# Reading the interface between a minibinder and a rhamnosidase domain

The starting design is a 92-residue minibinder that lays its third strand alongside a strand of its target and rests its first helix against a neighbouring loop. The target comes from a Streptomyces alpha-L-rhamnosidase C-terminal domain-containing protein. Every structure and outcome here is a computed prediction, and none has been tested at the bench.

Target sequence: MNQTAESVGYRQLEIAPAVVGDLSHASGSYRTPQGVVSSAWNKDDRGRLTLKVGVPVGSTALVRVPADPQDHVTAHGSSRPTSEGRTADTANYRVGAGRYTFTVG

Starting binder sequence: NNSSSVTLVSMEIEPVSSRTFSVRRIDDEGDERHEEYTAKSPSNAVTGLERALAETLRGVSSIRELRFRNVSRRTRRRLRRFLRRLLRRLRQ

A model of the two together, with the target as the first chain:
Amino acid sequence: MNQTAESVGYRQLEIAPAVVGDLSHASGSYRTPQGVVSSAWNKDDRGRLTLKVGVPVGSTALVRVPADPQDHVTAHGSSRPTSEGRTADTANYRVGAGRYTFTVG
Amino acid sequence: NNSSSVTLVSMEIEPVSSRTFSVRRIDDEGDERHEEYTAKSPSNAVTGLERALAETLRGVSSIRELRFRNVSRRTRRRLRRFLRRLLRRLRQ
């Protein structure tokens, strides 16, 4: 899984997991000056994706959720994620500090 | 983009179950990452790891030290070959 944290400003992160077809789960954690950033995704037998992210206090994150244009995406967590549109293969959300869950189905 | 060129000081690969590999990485700035990858079946575990590494090593130009823990000789040879080919491609 490709997990990227943009270092510009250190307080604005990008979380863009790559979901590869041979895997059913991937997780990662890495330390930043603001704390530990984490992400974990799971894909069930029907292909439904759940992505959980953790964002440390003092940071915000742009989360690029893997999703096709026709997929329904739900997003919730410690505060309300703000949709920042979609691309052909992601649904994008900005989140503050906390823990968040995205589902794609 | 030259900001994406990274040297890993170390990368350590260890199976944690028949379907799951753990990967620990330290880059040349001292940043540590711990990742786990779980395949759909035991027979896909190494293939799944290879595909994950192809994605997560984008921007990595070299690995100074590659370590394996509890990995069979056959699987170590396969992964060394895969990584050598992958890193050669990424430099081009």

The strands pair through backbone hydrogen bonds: binder His34 with target Ser29, binder Glu36 with target Ser27, and binder Thr38 with target Ser24 and His25. At one end, binder Arg33 leans on target Tyr30, and further along, binder Tyr37 covers target Leu23 and Ala26. Binder Lys40 and Arg51 converge on Asp22 in the target's loop, while binder Glu55 and Thr56 meet target Ala18 and Met1, respectively.

Each variant mutates the running best binder, initially this design, and is compared with it.

1. Arginine 33 goes to lysine, glutamate 35 to arginine, threonine 38 to asparagine and arginine 51 to methionine. This variant's predicted affinity sinks far below the running best. It has no reliable placement on the target, so its new contacts are unknown. Methionine cannot keep the salt bridge from binder Arg51 to target Asp22, which is a plausible cost, but any of the four mutations could contribute.

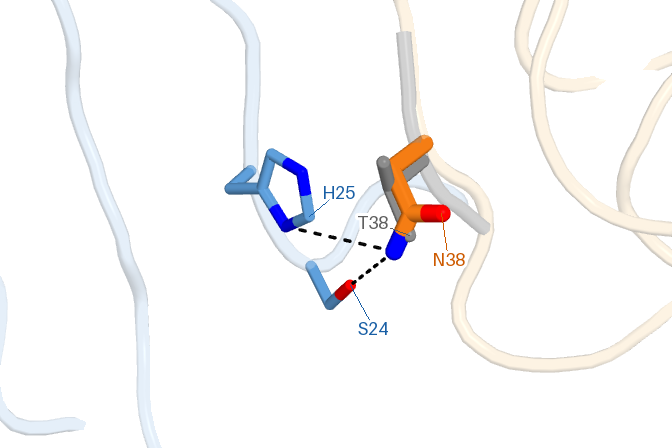
Threonine 38 to asparagine beside target Ser24 and His25, with the old side chain in gray, the new one in orange and target residues in blue. Throughout, dashed lines are the polar contacts of just the one model drawn; only those that persist from model to model count as bonds in the text.

2. After glutamate 36 to aspartate and tyrosine 37 to threonine, predicted binding deteriorates. Binder Asp36 keeps the backbone hydrogen bond to target Ser27. Binder Thr37 still reaches target Leu23 but gives up the tyrosine's contact with target Ala26, suggesting that a short side chain covers this nonpolar patch less well. The starting design stays.

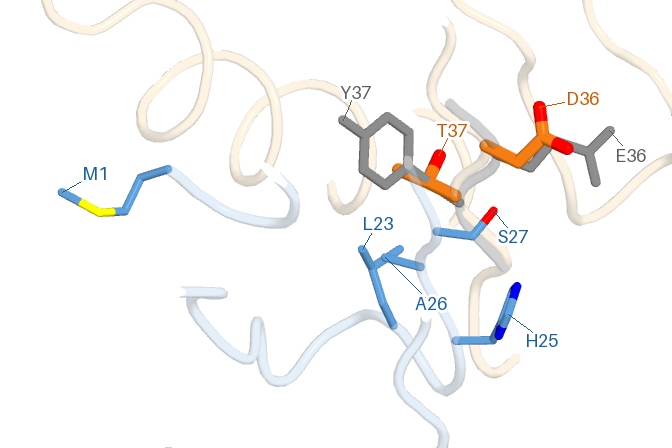
Tyrosine 37 to threonine and glutamate 36 to aspartate, with target Leu23, His25, Ala26 and Ser27.

3. With threonine 47 to serine and alanine 52 to proline, modelled binding goes down. Both helix positions only graze the target to begin with, yet nearby packing suffers: binder Arg51 no longer rests against target Asp22, nor binder Glu55 against target Ala18. Proline lacks the backbone NH that a helix uses for hydrogen bonding, so it may shift its neighbours. Neither mutation is kept.

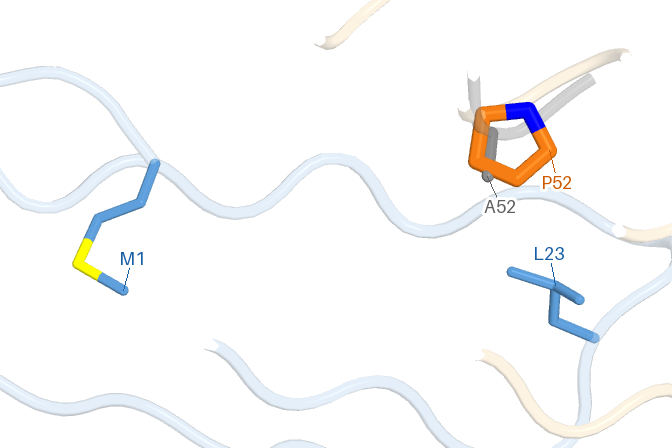
Alanine 52 to proline, with target Met1 and Leu23.

4. The binder with glutamate 32 to phenylalanine, arginine 33 to tyrosine, glutamate 35 to asparagine and tyrosine 37 to methionine is expected to bind less avidly than the running best. Binder Tyr33 stays against target Tyr30 but drops the arginine's hydrogen bond to the backbone of target Gln3. Binder Asn35 gains one to the backbone of target Ser27, and binder Phe32 remains peripheral. Like threonine before it, binder Met37 misses target Ala26, a recurring loss that may help explain why this set is discarded.

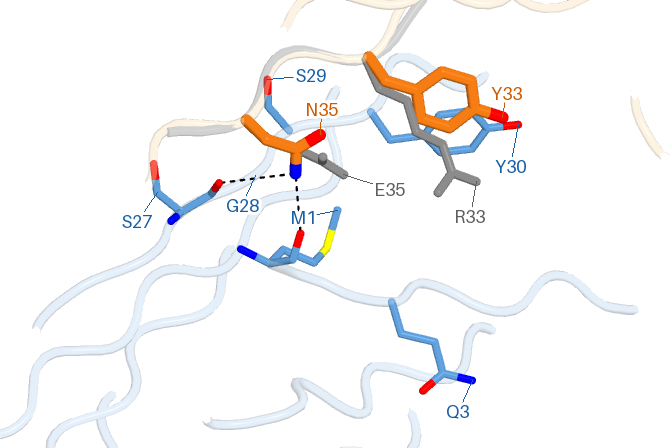
Arginine 33 to tyrosine and glutamate 35 to asparagine, with target Gln3, Ser27 and Tyr30.

5. The effect of glutamate 36 to aspartate, threonine 38 to isoleucine, glycine 48 to leucine and glutamate 55 to methionine is that predicted binding gets much weaker. No dependable complex emerges. Binder Gly48 lies close to target Asp22 and Leu23, so a leucine might crowd that loop, although this variant cannot separate it from the other mutations.

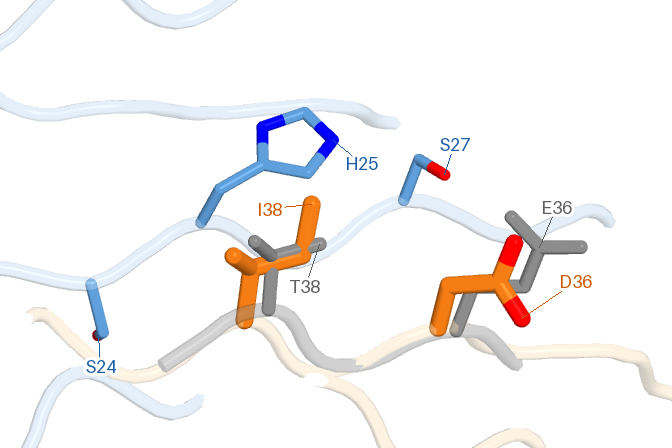
Threonine 38 to isoleucine and glutamate 36 to aspartate, with target Ser24, His25 and Ser27.

6. For glutamate 32 to aspartate, threonine 38 to proline, lysine 40 to leucine and glycine 48 to alanine, the computed outcome is a large loss of binding. Where the binder would sit is uncertain, but chemistry offers suspects. Proline at binder position 38 cannot donate a backbone hydrogen bond for strand pairing, and leucine's side chain cannot replace the bond from binder Lys40 to the backbone of target Gly21.

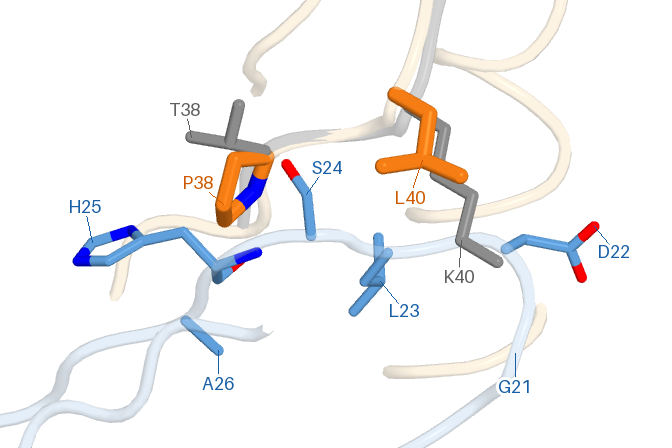
Lysine 40 to leucine and threonine 38 to proline, overlaid on the earlier design's pose, with target Gly21 through Ala26.

7. With glutamate 32 to threonine and glutamate 36 to leucine, predicted affinity falls below the running best. Binder Thr32 adds a backbone hydrogen bond with target Arg31, and binder Leu36 preserves the one with target Ser27. The contacts do not explain the decline, and a longer strand pairing evidently need not mean a better prediction. The starting design remains the running best.

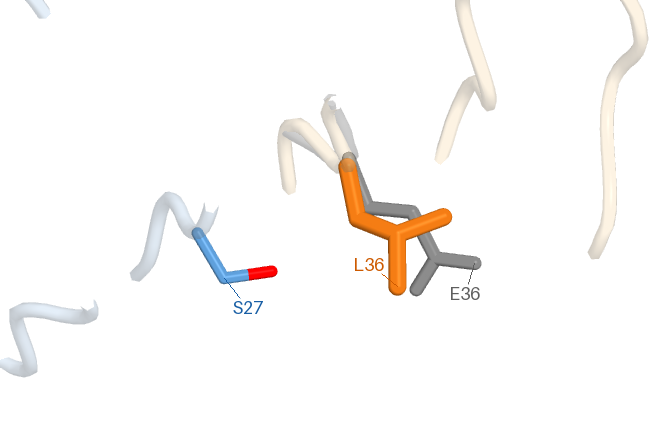
Glutamate 36 to leucine, with target Ser27.

8. After threonine 38 to isoleucine and arginine 51 to lysine, predicted binding improves. Binder Ile38 keeps the strand pairing and the contact with target His25, and its backbone makes a further hydrogen bond to target Ser24. Binder Lys51 retains the salt bridge to target Asp22, which now also accepts a hydrogen bond from binder Asn44. Isoleucine suits strands and lysine conserves the positive charge, so together they may refine the existing fit. Both are carried forward.

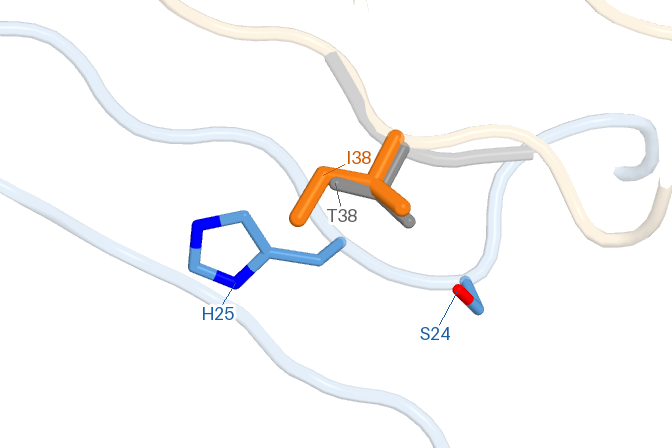
Threonine 38 to isoleucine, with target Ser24 and His25.

9. With arginine 24 to histidine and aspartate 31 to asparagine, modelled binding goes up. Binder Asp31 only brushed target Arg31, whereas the asparagine hydrogen bonds to target Tyr10 and Tyr30 and lies against the latter. An amide can both donate and accept hydrogen bonds, which suits tyrosine hydroxyls. That is the visible explanation, though binder position 24, on the second strand and without lasting target contact, could help indirectly. Both mutations join the running best.

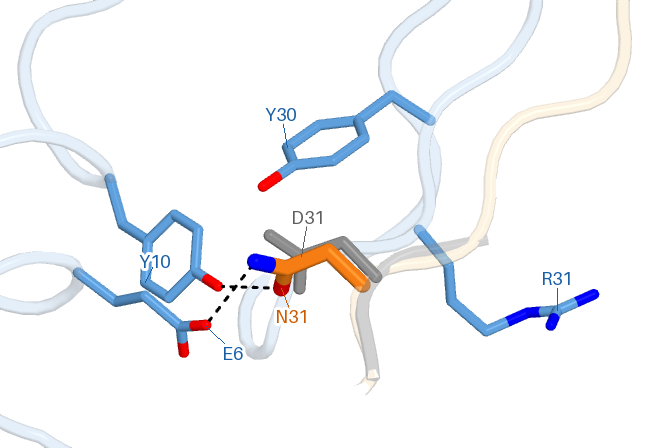
Aspartate 31 to asparagine, with target Glu6, Tyr10, Tyr30 and Arg31.

10. The binder with glutamate 36 to valine and glycine 48 to histidine is expected to bind far less avidly than the running best. It settles into no trustworthy position. A bulky side chain again replaces the helix glycine beside target Val20, Asp22 and Leu23, which fits the crowding idea, but the valine may share the blame.

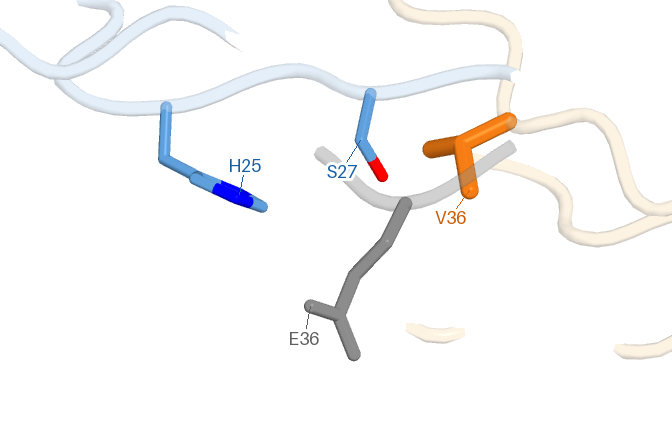
Glutamate 36 to valine, with target His25 and Ser27.

11. The effect of glutamate 36 to leucine and glycine 48 to proline is that modelled binding gets much weaker. The backbone bond to target Ser27 survives. Binder Pro48 now presses against target Asp22 and Leu23, while binder Asn44 loses both its hydrogen bond and its packing with target Asp22. The proline may distort the helix or wedge it away from the loop, so its extra contact could come at the expense of a more useful one.

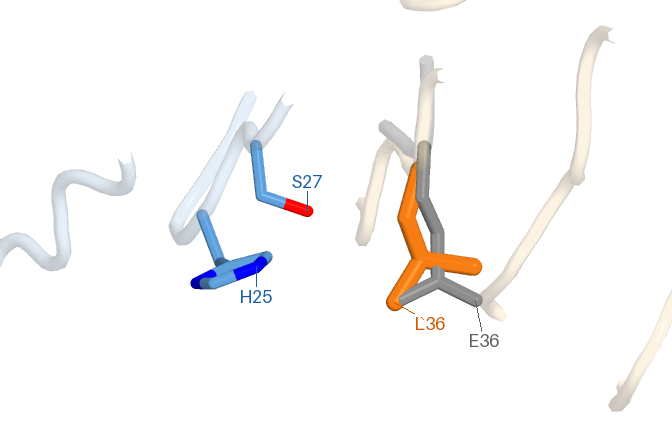
Glutamate 36 to leucine, with target His25 and Ser27.

12. For proline 15 to glutamine, asparagine 31 to glutamate, glutamate 35 to methionine and threonine 56 to alanine, the computed outcome is a gain in binding. The contacts do not account for it. Binder Glu31 keeps the hydrogen bond to target Tyr10 but lets go of target Tyr30, and binder Glu32 loses a backbone bond with target Arg31. Binder Met35 only skims the target, and binder positions 15 and 56 have no consistent contact just before or after. Removing a proline from the first strand might help the fold. All four mutations are kept.

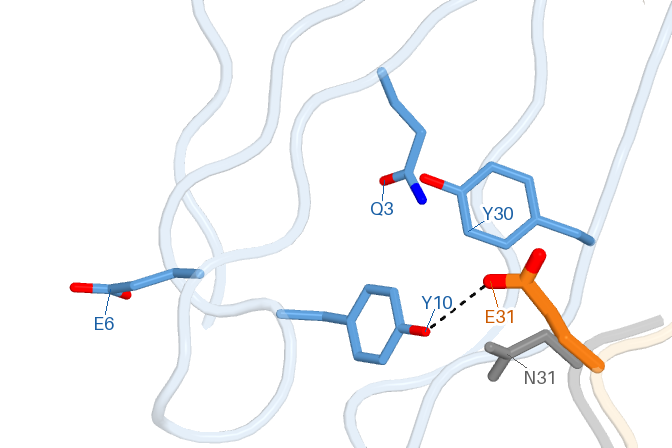
Asparagine 31 to glutamate, with target Gln3, Glu6, Tyr10 and Tyr30.

13. With glutamate 32 to lysine and threonine 47 to valine, predicted affinity stays about level with the running best. Binder position 32 hardly engages the target with either charge. At binder position 47, valine rests on target Asp22 just as the similarly shaped threonine now does, suggesting that the hydroxyl is dispensable. The running best is unchanged.

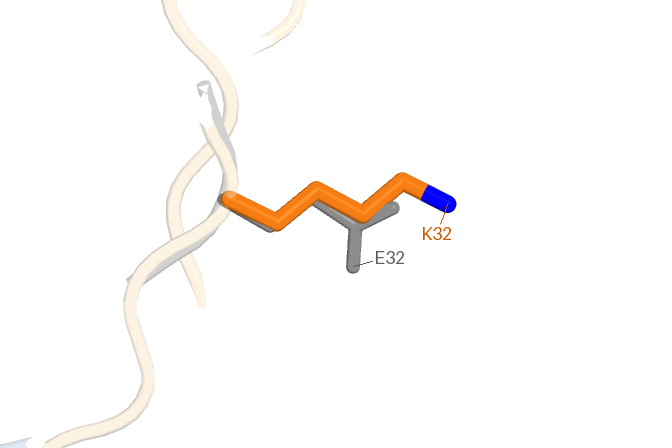
Glutamate 32 to lysine, with no target residue near enough to draw.

14. After isoleucine 38 to asparagine and lysine 40 to phenylalanine, predicted binding deteriorates. Binder Asn38 holds the backbone pairing and even adds a hydrogen bond to target His25. Binder Phe40 keeps its backbone bond with target Asp22 but loses the packing there, along with the hydrogen bond to target Gly21. A flexible, positively charged lysine probably suits this acidic spot better than an aromatic ring, though losing the isoleucine may also matter.

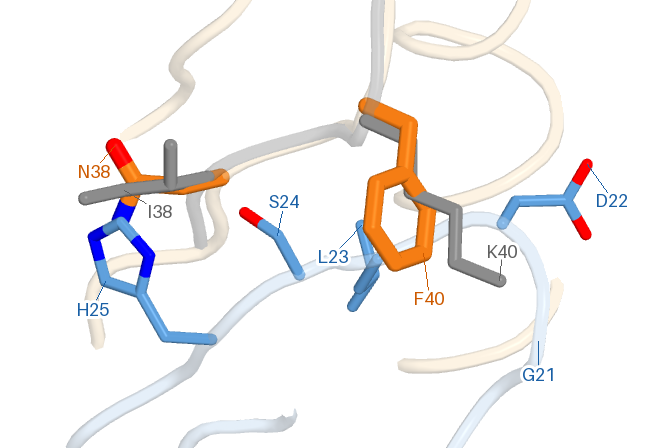
Lysine 40 to phenylalanine and isoleucine 38 to asparagine, with target Gly21 through His25.

15. With glutamate 36 to tyrosine and alanine 52 to isoleucine, modelled binding goes down sharply. The binder cannot be placed with any assurance. Its Ala52 sits near target Val20 and Leu23, where a branched side chain may not fit, but the simultaneous loss of binder Glu36 leaves the cause open.

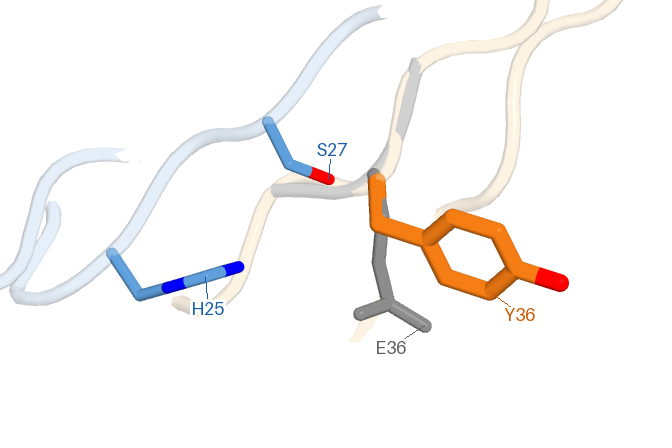
Glutamate 36 to tyrosine, overlaid on the earlier design's pose, with target His25 and Ser27.

16. The binder with isoleucine 38 to phenylalanine and asparagine 44 to histidine is expected to bind about as avidly as the running best. Binder Phe38 reproduces the isoleucine's contacts. Binder His44 still touches target Asp22 but no longer hydrogen bonds to it. New packing, of binder Glu31 against target Tyr10 and Tyr30 and of binder Lys40 against target Gly21, may compensate. Neither mutation is adopted.

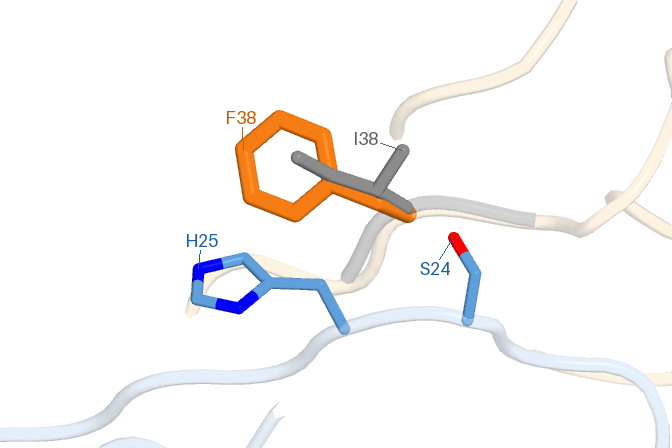
Isoleucine 38 to phenylalanine, with target Ser24 and His25.

17. The effect of arginine 33 to lysine and alanine 39 to serine is that predicted binding gets weaker. Locally little changes: binder Lys33 still lies against target Tyr30, and binder Ser39 stays on the fringe of the target's loop. The losses appear in the helix, where binder Asn44 and Thr47 stop packing against target Asp22. This suggests a small shift in how the binder sits, which either mutation might cause.

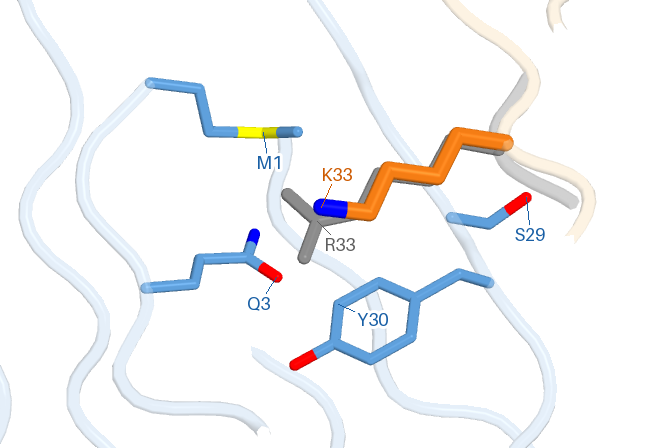
Arginine 33 to lysine, with target Met1, Gln3, Ser29 and Tyr30.

18. For glutamate 31 to glutamine and alanine 39 to glycine, the computed outcome is no real change in binding. Binder Gln31 trades the hydrogen bond to target Tyr10 for packing against target Tyr30. Binder Gly39 makes as little contact as the alanine, and neighbouring binder Lys40 gains packing with target Gly21. The exchanges appear to balance, and the running best stands.

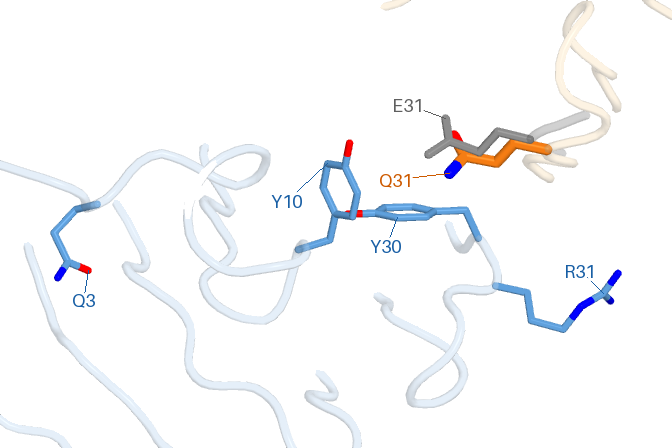
Glutamate 31 to glutamine, with target Gln3, Tyr10, Tyr30 and Arg31.

19. With glutamate 36 to valine and alanine 39 to glutamate, predicted affinity sinks far below the running best. There is no credible bound arrangement to inspect. Binder Glu39 would bring bulk and negative charge close to target Asp22, which could repel it. However, valine at binder position 36 also featured in an earlier steep decline, so the new glutamate cannot be singled out.

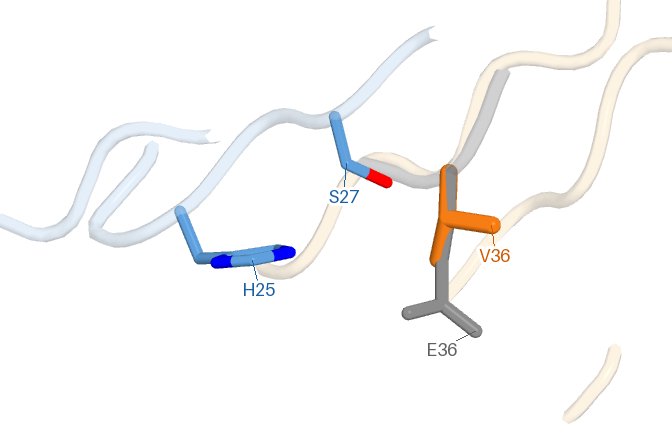
Glutamate 36 to valine, overlaid on the earlier design's pose, with target His25 and Ser27.

The best design overall is variant 12, which has a confidently modelled interface and is predicted to bind far better than the start. Relative to that start, it carries proline 15 to glutamine, arginine 24 to histidine, aspartate 31 to glutamate, glutamate 35 to methionine, threonine 38 to isoleucine, arginine 51 to lysine and threonine 56 to alanine.

Final binder sequence: NNSSSVTLVSMEIEQVSSRTFSVHRIDDEGEERHMEYIAKSPSNAVTGLEKALAEALRGVSSIRELRFRNVSRRTRRRLRRFLRRLLRRLRQ

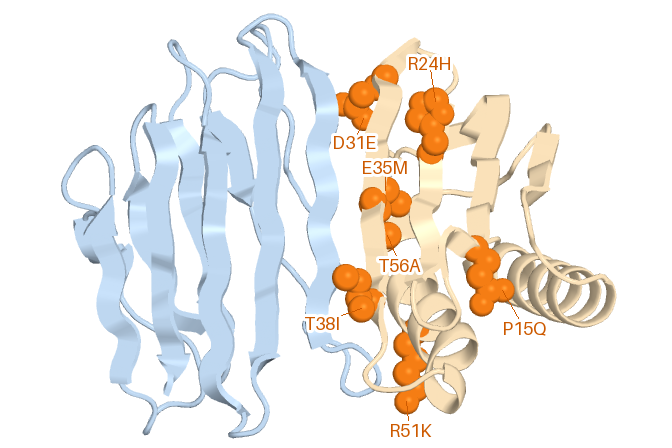
The whole final complex, with the target in pale blue, the binder in pale orange and side chains that differ from the start as orange spheres.

What the predictions favor against this target is first a well-paired strand, with binder positions 34, 36 and 38 bonding to the backbone of target Ser29, Ser27, His25 and Ser24. Along that binder strand, they favor isoleucine or phenylalanine at 38 against target His25, tyrosine at 37 spanning target Leu23 and Ala26, and arginine at 33 on target Tyr30. Binder position 31 does well with a polar side chain that reaches target Tyr10 or Tyr30, whether asparagine, glutamate or glutamine. Binder Glu36 is worth keeping: every variant that replaces it fares worse, though none changes it alone and its backbone contact offers no reason.

The other anchor is the target's loop around Asp22. Here the predictions favor binder Lys40 reaching the backbone of target Gly21, a positive side chain at binder position 51 for the salt bridge, and close packing from binder positions 44 and 47. They argue for keeping the binder small where it approaches this loop, with glycine at 48, alanine at 52 and alanine or glycine at 39. The things to avoid are bulk at those sites, added negative charge beside target Asp22, and proline in the pairing strand or contacting helix. Because every variant combines mutations, each of these preferences remains an inference from the predicted patterns.